A glutamate on one strand of the target, a DUF669 domain-containing protein from Bacillota, stood out in this site: the starting nanobody met it with a salt bridge and with hydrogen bonds to both side chain and backbone.

Target sequence: MTQERELGWDDEIQKDGGEFIVLPAGDYNFTVTKFERGRFTGSEKMPACNQAKLEITVHSPNHGDIMIFHNLLLHTKTEGLISNFFAGIGQKKKGEKLKMNWNAVVGSKGKLKLEINTFKGRDGEERTNNQVQKFYAADESPNNQQAPFPTQQAGFTPRQF

Starting nanobody: DVQLQASGGGSVQAGGSLRLSCVASQNLSSSWILGWYRQVPGSQRERVALILESSTLYAGSVEGRFTISRDNAKNSIYLQMNNLKPEDSAVYYCRAERGRPYWGQGTQVTVSS

Computed backbone of the complex, before any changes:
């Protein structure tokens, strides 16, 4: 019987989480596919604040669409990251004052630099996923061209583990 | 289930070089994340290098000295270690990840001053 059921506290499990593709580091087109409001509870370096919880679909010509999570903290300490996101989806130009409209972000498209991230899984083993390194500012074209930024260099140094 | 066999370890003087090899029991397509880790007795394994297709990541302590590569036709992963230091002495393990990790048995690298 392969029916869904509640697991007992002492049940044995064998099935691993579904296989997922980790994309090579590099530049990809993306679409914002989901937005939720959330709350960040704070840390030693960052006060509690609201956060935008985004689901971003990254479009890989070689591997298909991959969904990733991306959170933005709504705080003046991280205002630049929010500005970069809105510039990345074509809603903000450099120096422009923007009233944020989070209800309009789903469906937005742009270009980002994706990196490889490592984290410790629940089993204590190191595992790998993707995260956004940065959003590229869009020019006035919705086709994710960058202006006035320079051409993205292939030589971005990967981060340390 | 993937089995990995590491080789190429040995003893070398500081400043020397070694090349580690790891052969997988089956084809490791481009979607596999491959890497080298090392462990000194009494410590946890630490990540040395990862490779996914053409993307590479290195620990800061080895950046510029070590190079990871892969040869898909031979189901093999390599670690070229140059300018070796006594601090690089450890058991080196190759690792393959797709959903979950698989480990090789390790090969000893000893760097003497």

That glutamate was target E126, held by binder Y37, R47 and R95. Nearby, target V22, L23, P24 and I116 formed a hydrophobic patch. Numbering runs sequentially along each chain, without an antibody scheme. All structures and effects here were computed by prediction, not measured. Each mutant was made from the running best and compared with it.

## Mutant 1: L57P

Binder L57, in CDR2, grazed target I116. With proline there, the nanobody was predicted to bind much more weakly. No reliable pose emerged. Proline lacks an amide hydrogen and restricts the backbone, so it may have distorted CDR2.

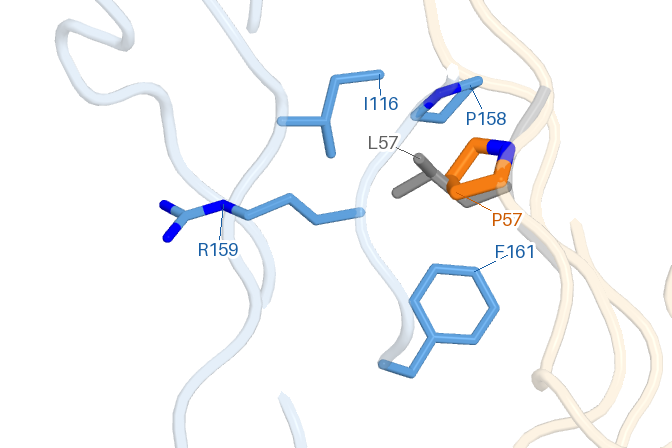
L57P on the earlier design's pose near target I116, with the old side chain gray, the new one orange and target residues blue. Each close-up shows one of several predicted models, with close polar atoms joined by dashes; the text goes by what most predictions agree on, which may be fewer bonds.

## Mutant 2: L50P and L57V

Both leucines lay in CDR2, L50 brushing target T118 and T128, and L57 brushing I116. The pair was predicted to bind more weakly, and its placement was uncertain. Proline could have disturbed the strand, or valine could have been too short to reach I116.

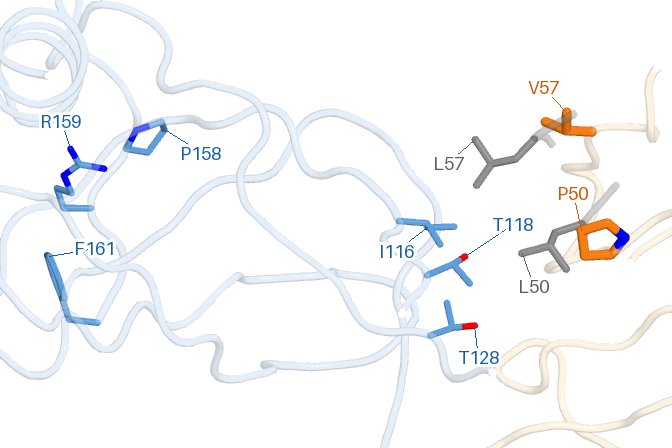
L50P and L57V with target I116, T118 and T128.

## Mutant 3: S30V and L52I

S30 in CDR1 lightly touched target H63, while L52 in CDR2 sat against V22, L23, P24 and I116. Weaker binding was predicted, with no dependable pose. Isoleucine branches closer to the backbone than leucine and may have fitted the patch poorly, though this pair could not separate the changes.

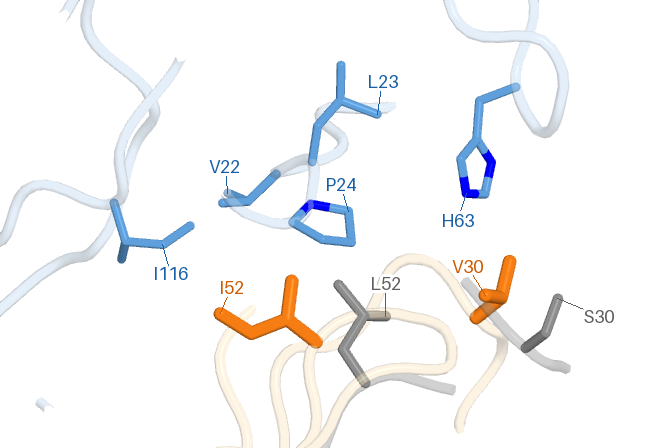
S30V and L52I with target V22, L23, P24, H63 and I116.

## Mutant 4: S55A and R100G

S55 in CDR2 rested on target P24 and hydrogen-bonded to the A25 backbone; R100 in CDR3 skimmed D16 and R127. This mutant was predicted to bind far more weakly and could not be placed with confidence. Alanine has no hydroxyl to offer A25, and glycine may have loosened CDR3.

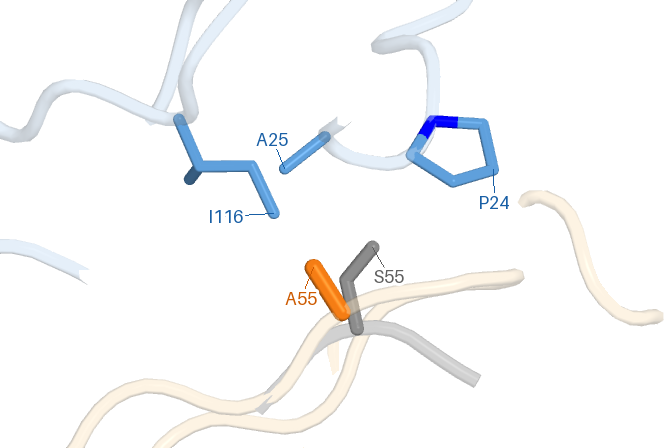
S55A on the earlier design's pose, with target P24 and A25.

## Mutant 5: T56N

T56 in CDR2 had no lasting contact with the target. Predicted binding was much weaker with asparagine, and the pose was unresolved. The contacts did not explain this, although threonine may have supported the shape of CDR2.

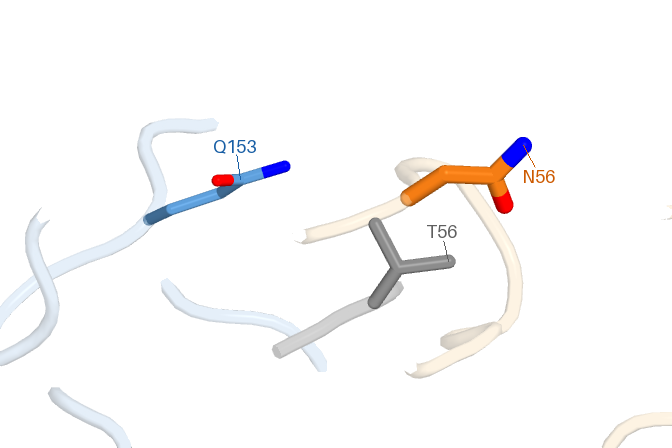
T56N with target Q153.

## Mutant 6: L50W and G99E

L50 lay just within reach of target T118 and T128, and the backbone of G99, in CDR3, hydrogen-bonded to R127. Together the changes were predicted to weaken binding greatly, leaving no trustworthy pose. Tryptophan may have crowded the interface, or the CDR3 turn may have needed glycine's flexibility.

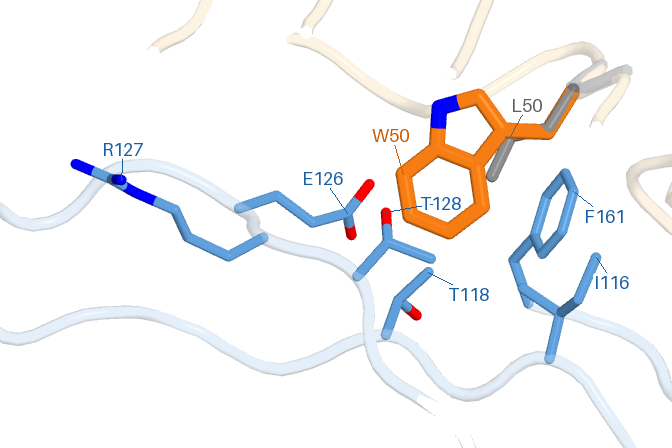
L50W on the earlier design's pose, with target T118 and T128.

## Mutant 7: L57Y and R95F

L57 made its light contact with target I116, and R95 in CDR3 hydrogen-bonded to the E126 backbone. The nanobody was predicted to bind much more weakly with both aromatics. Its position was uncertain. A phenylalanine side chain cannot donate that hydrogen bond, but tyrosine's bulk could also have mattered.

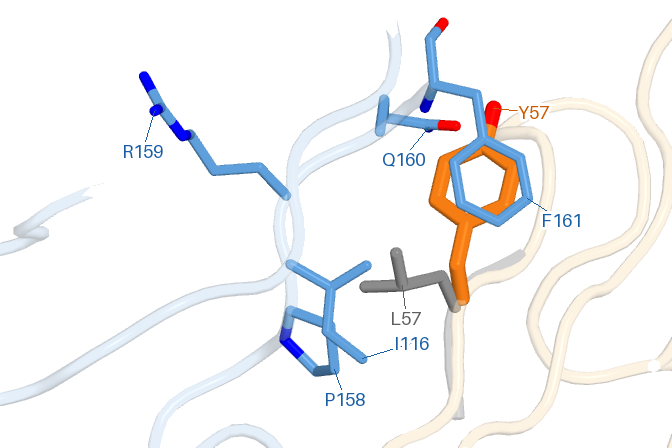
L57Y on the earlier design's pose, with target I116.

## Mutant 8: I33L and L52F

I33 in CDR1 leaned on target V22 and T128, next to L52 on the hydrophobic patch. The prediction was for far weaker binding, without a settled pose. Both replacements were hydrophobic, which suggested that shape mattered around V22, whichever change was responsible.

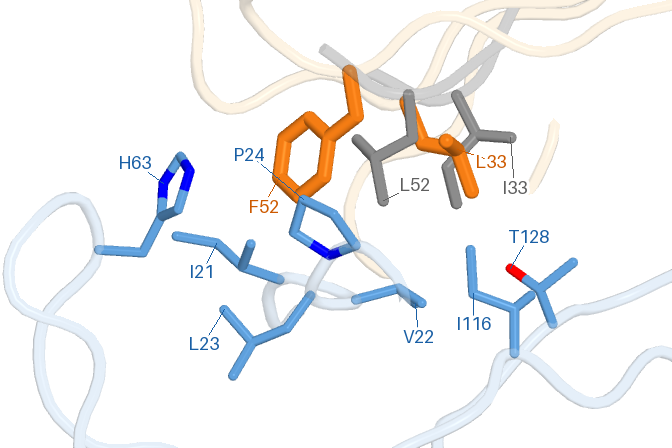
I33L and L52F with target V22, L23, P24, I116 and T128.

## Mutant 9: L52I

Here only L52, the contact with target V22, L23, P24 and I116, was changed. The mutant was predicted to bind much more weakly and had no reliable pose. The two side chains are isomers, so the position of the branch probably mattered. The loss was milder in mutant 3, hinting that S30V had offset some of it.

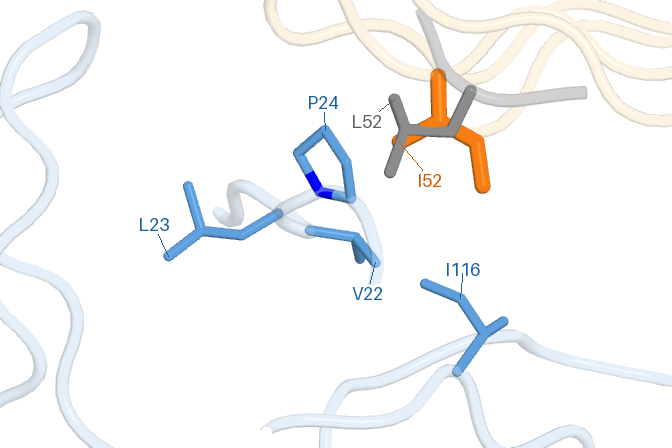
L52I with target V22, L23, P24 and I116.

## Mutant 10: L52S and R95H

L52 covered the target's hydrophobic patch, and R95 reached the backbone of target E126. Much weaker binding was predicted for the pair, which could not be confidently positioned. Small, polar serine would leave the patch uncovered, and histidine might fall short of E126.

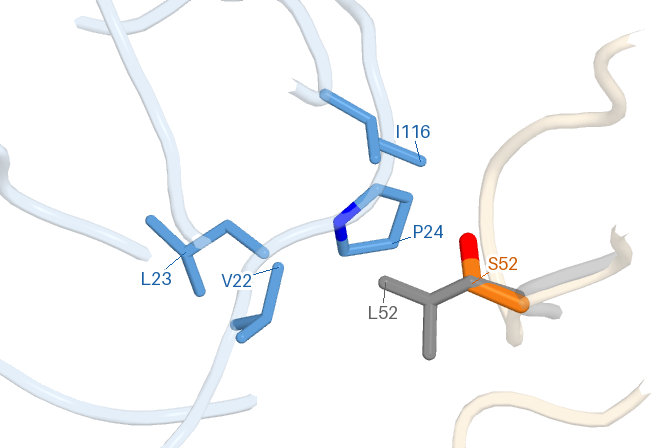
L52S on the earlier design's pose, with target V22, L23, P24 and I116.

## Mutant 11: S31M

S31 in CDR1 made no consistent target contact. With methionine, the nanobody was predicted to bind far more weakly, and no clear pose formed. No lost contact accounted for this; a long nonpolar side chain may have suited the position poorly.

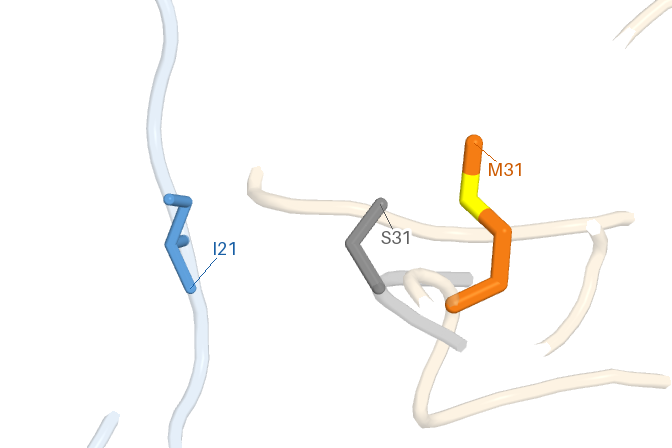
S31M with target I21.

## Mutant 12: E97L

E97 in CDR3 lay against target R127 and T128, hydrogen-bonding to both the backbone and side chain of T128. Leucine was predicted to make binding much weaker. The pose was uncertain, but a hydrocarbon side chain could not have replaced the carboxylate's hydrogen bonds.

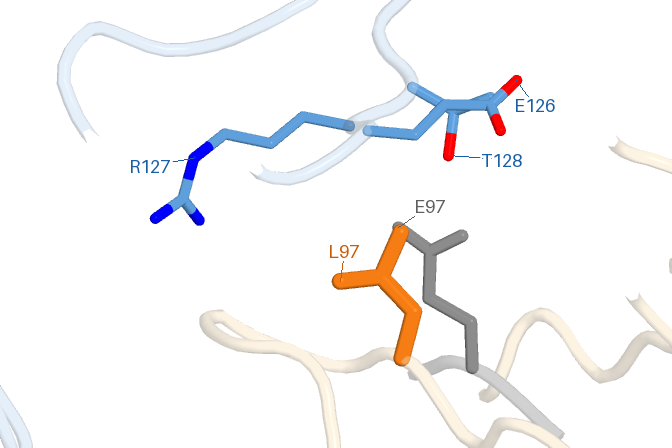
E97L with target E126, R127 and T128.

## Mutant 13: I33V

I33 touched target V22 and T128. The valine mutant was predicted to bind more tightly and became the running best. V33 kept the contact with V22 but no longer pressed on T128. Removing a methyl group may have eased crowding while preserving the branch near the backbone, which leucine in mutant 8 lacked.

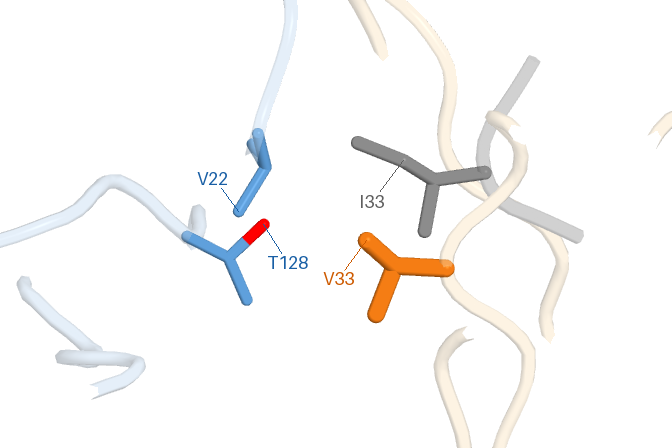
I33V with target V22 and T128.

## Mutant 14: L52P and R100G

L52 still sat on target V22, L23, P24 and I116, and R100 grazed R127. This combination was predicted to bind much more weakly, with no dependable pose. Proline probably disrupted the packing on the patch, although R100G, never tested alone, may have contributed.

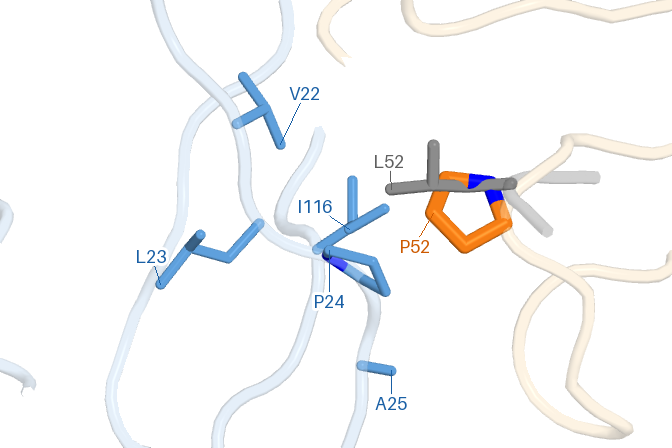
L52P with target V22, L23, P24 and I116.

## Mutant 15: E97D

E97 still lay along target R127 and hydrogen-bonded to T128. Predicted binding was far weaker with aspartate. D97 only brushed T128, and the backbone hydrogen bond from binder G99 to target R127 disappeared too. Taken with E97L, this suggested that the position needed both a carboxylate and glutamate's reach.

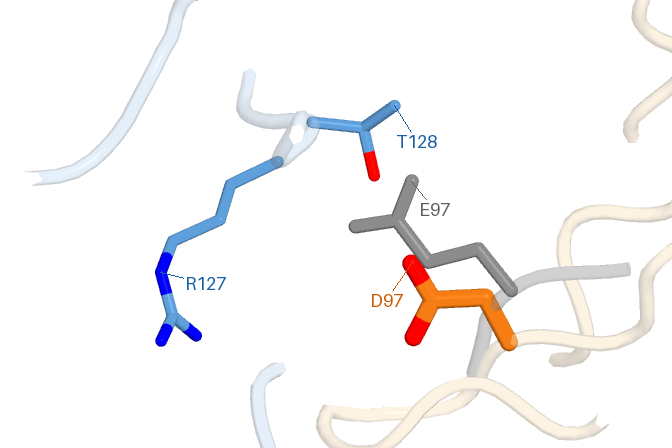
E97D with target R127 and T128.

## Mutant 16: S30I and S31N

Neither CDR1 serine held a steady target contact in the running best. The double mutant was predicted to bind more tightly, and both changes were carried forward with V33. I30 stayed clear of the target, while N31 lightly touched I21 and H63. Asparagine, shorter and more polar than methionine, may have fitted this edge better, but I30 could equally have helped shape the loop.

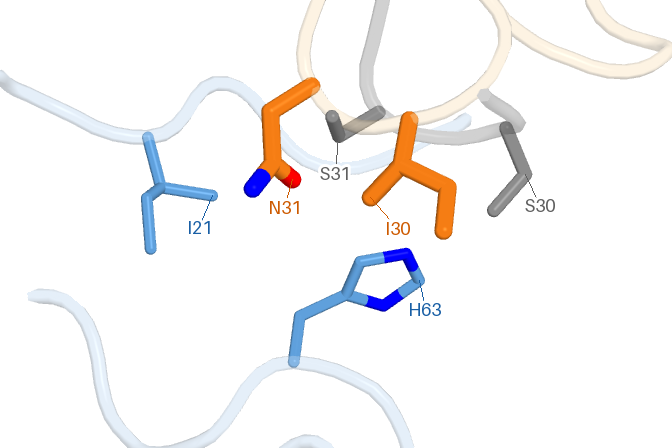
S30I and S31N with target I21 and H63.

## Mutant 17: L57I and P101L

L57 skimmed target I116 and T118, and P101 in CDR3 rested on E125 and R127. Tighter binding was predicted, making this the running best. I57 packed properly against I116, and L101 kept both of proline's partners. Isoleucine may have supplied a shape that proline, valine and tyrosine lacked, or leucine may have let CDR3 settle better; neither was tested alone.

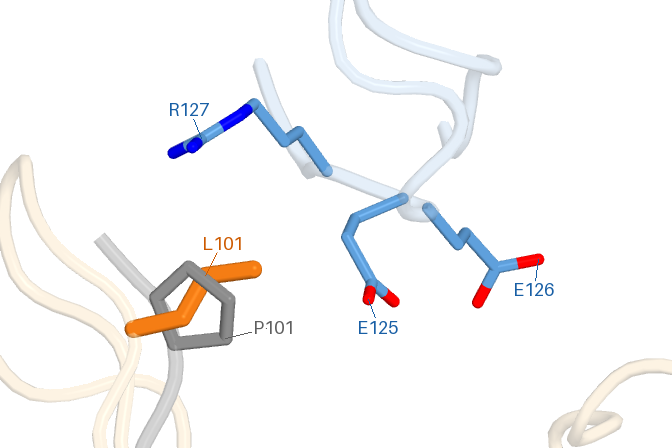
P101L with target E125, E126 and R127.

## Mutant 18: S55R

S55 hydrogen-bonded to the backbone of target A25. With arginine, the nanobody was predicted to bind more weakly, so serine stayed. R55 kept a hydrogen bond to that backbone and also packed on A25. The contacts did not explain the loss, though ordering a long, flexible side chain may have been costly.

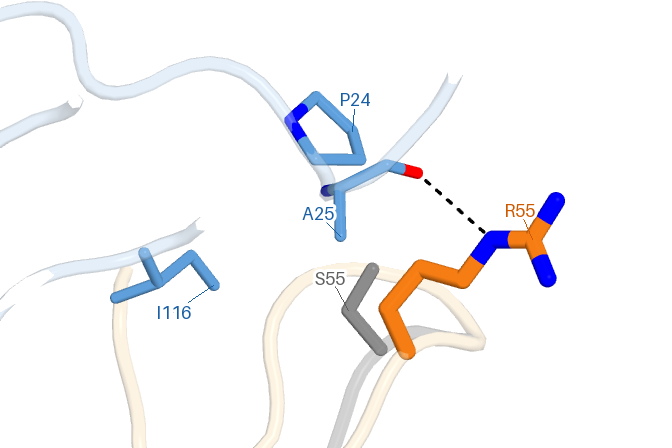
S55R with target P24, A25 and I116.

## The resulting design

Mutant 17 was the overall best, carrying S30I, S31N, I33V, L57I and P101L. It was predicted to bind much more tightly than the starting nanobody, with moderate confidence in the modelled interface.

Final nanobody: DVQLQASGGGSVQAGGSLRLSCVASQNLSINWVLGWYRQVPGSQRERVALILESSTIYAGSVEGRFTISRDNAKNSIYLQMNNLKPEDSAVYYCRAERGRLYWGQGTQVTVSS

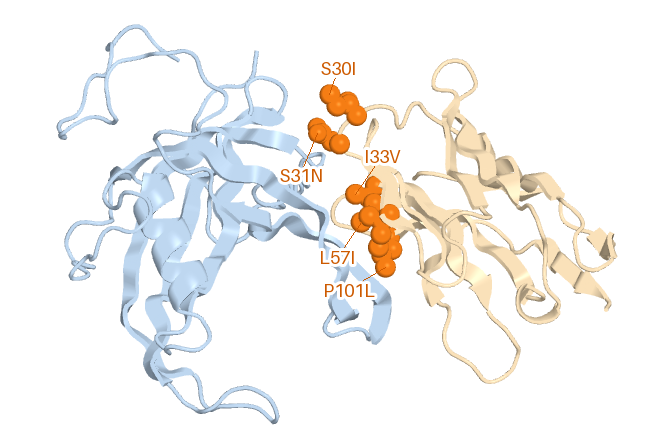
The final complex, with the target pale blue, the binder pale orange and side chains that differ from the start as orange spheres.

## What the target wanted

On the target's hydrophobic patch, the predictions favored leucine at binder position 52 and the smaller valine at 33, against V22. At the edges, the best design placed binder I57 on target I116 and N31 on I21, though each arrived with a second change. Binder S55 bonded to the target A25 backbone and was preferred to arginine.

Along the target's E125 to T128 strand, the predictions favored a full-length glutamate at binder 97, bonded to T128. Binder R95 and G99 supplied further hydrogen bonds there, but were only changed in pairs. Binder Y37 and R47 on target E126, R98 on E19 and E53 on H63 persisted without being tested.

The predictions argued against reshaping L52, shortening E97 or making it nonpolar, and introducing proline or aromatic bulk into CDR2, though most of the last two kinds came in pairs. T56N and S31M were also disfavored, so a position without target contacts was not necessarily free to change.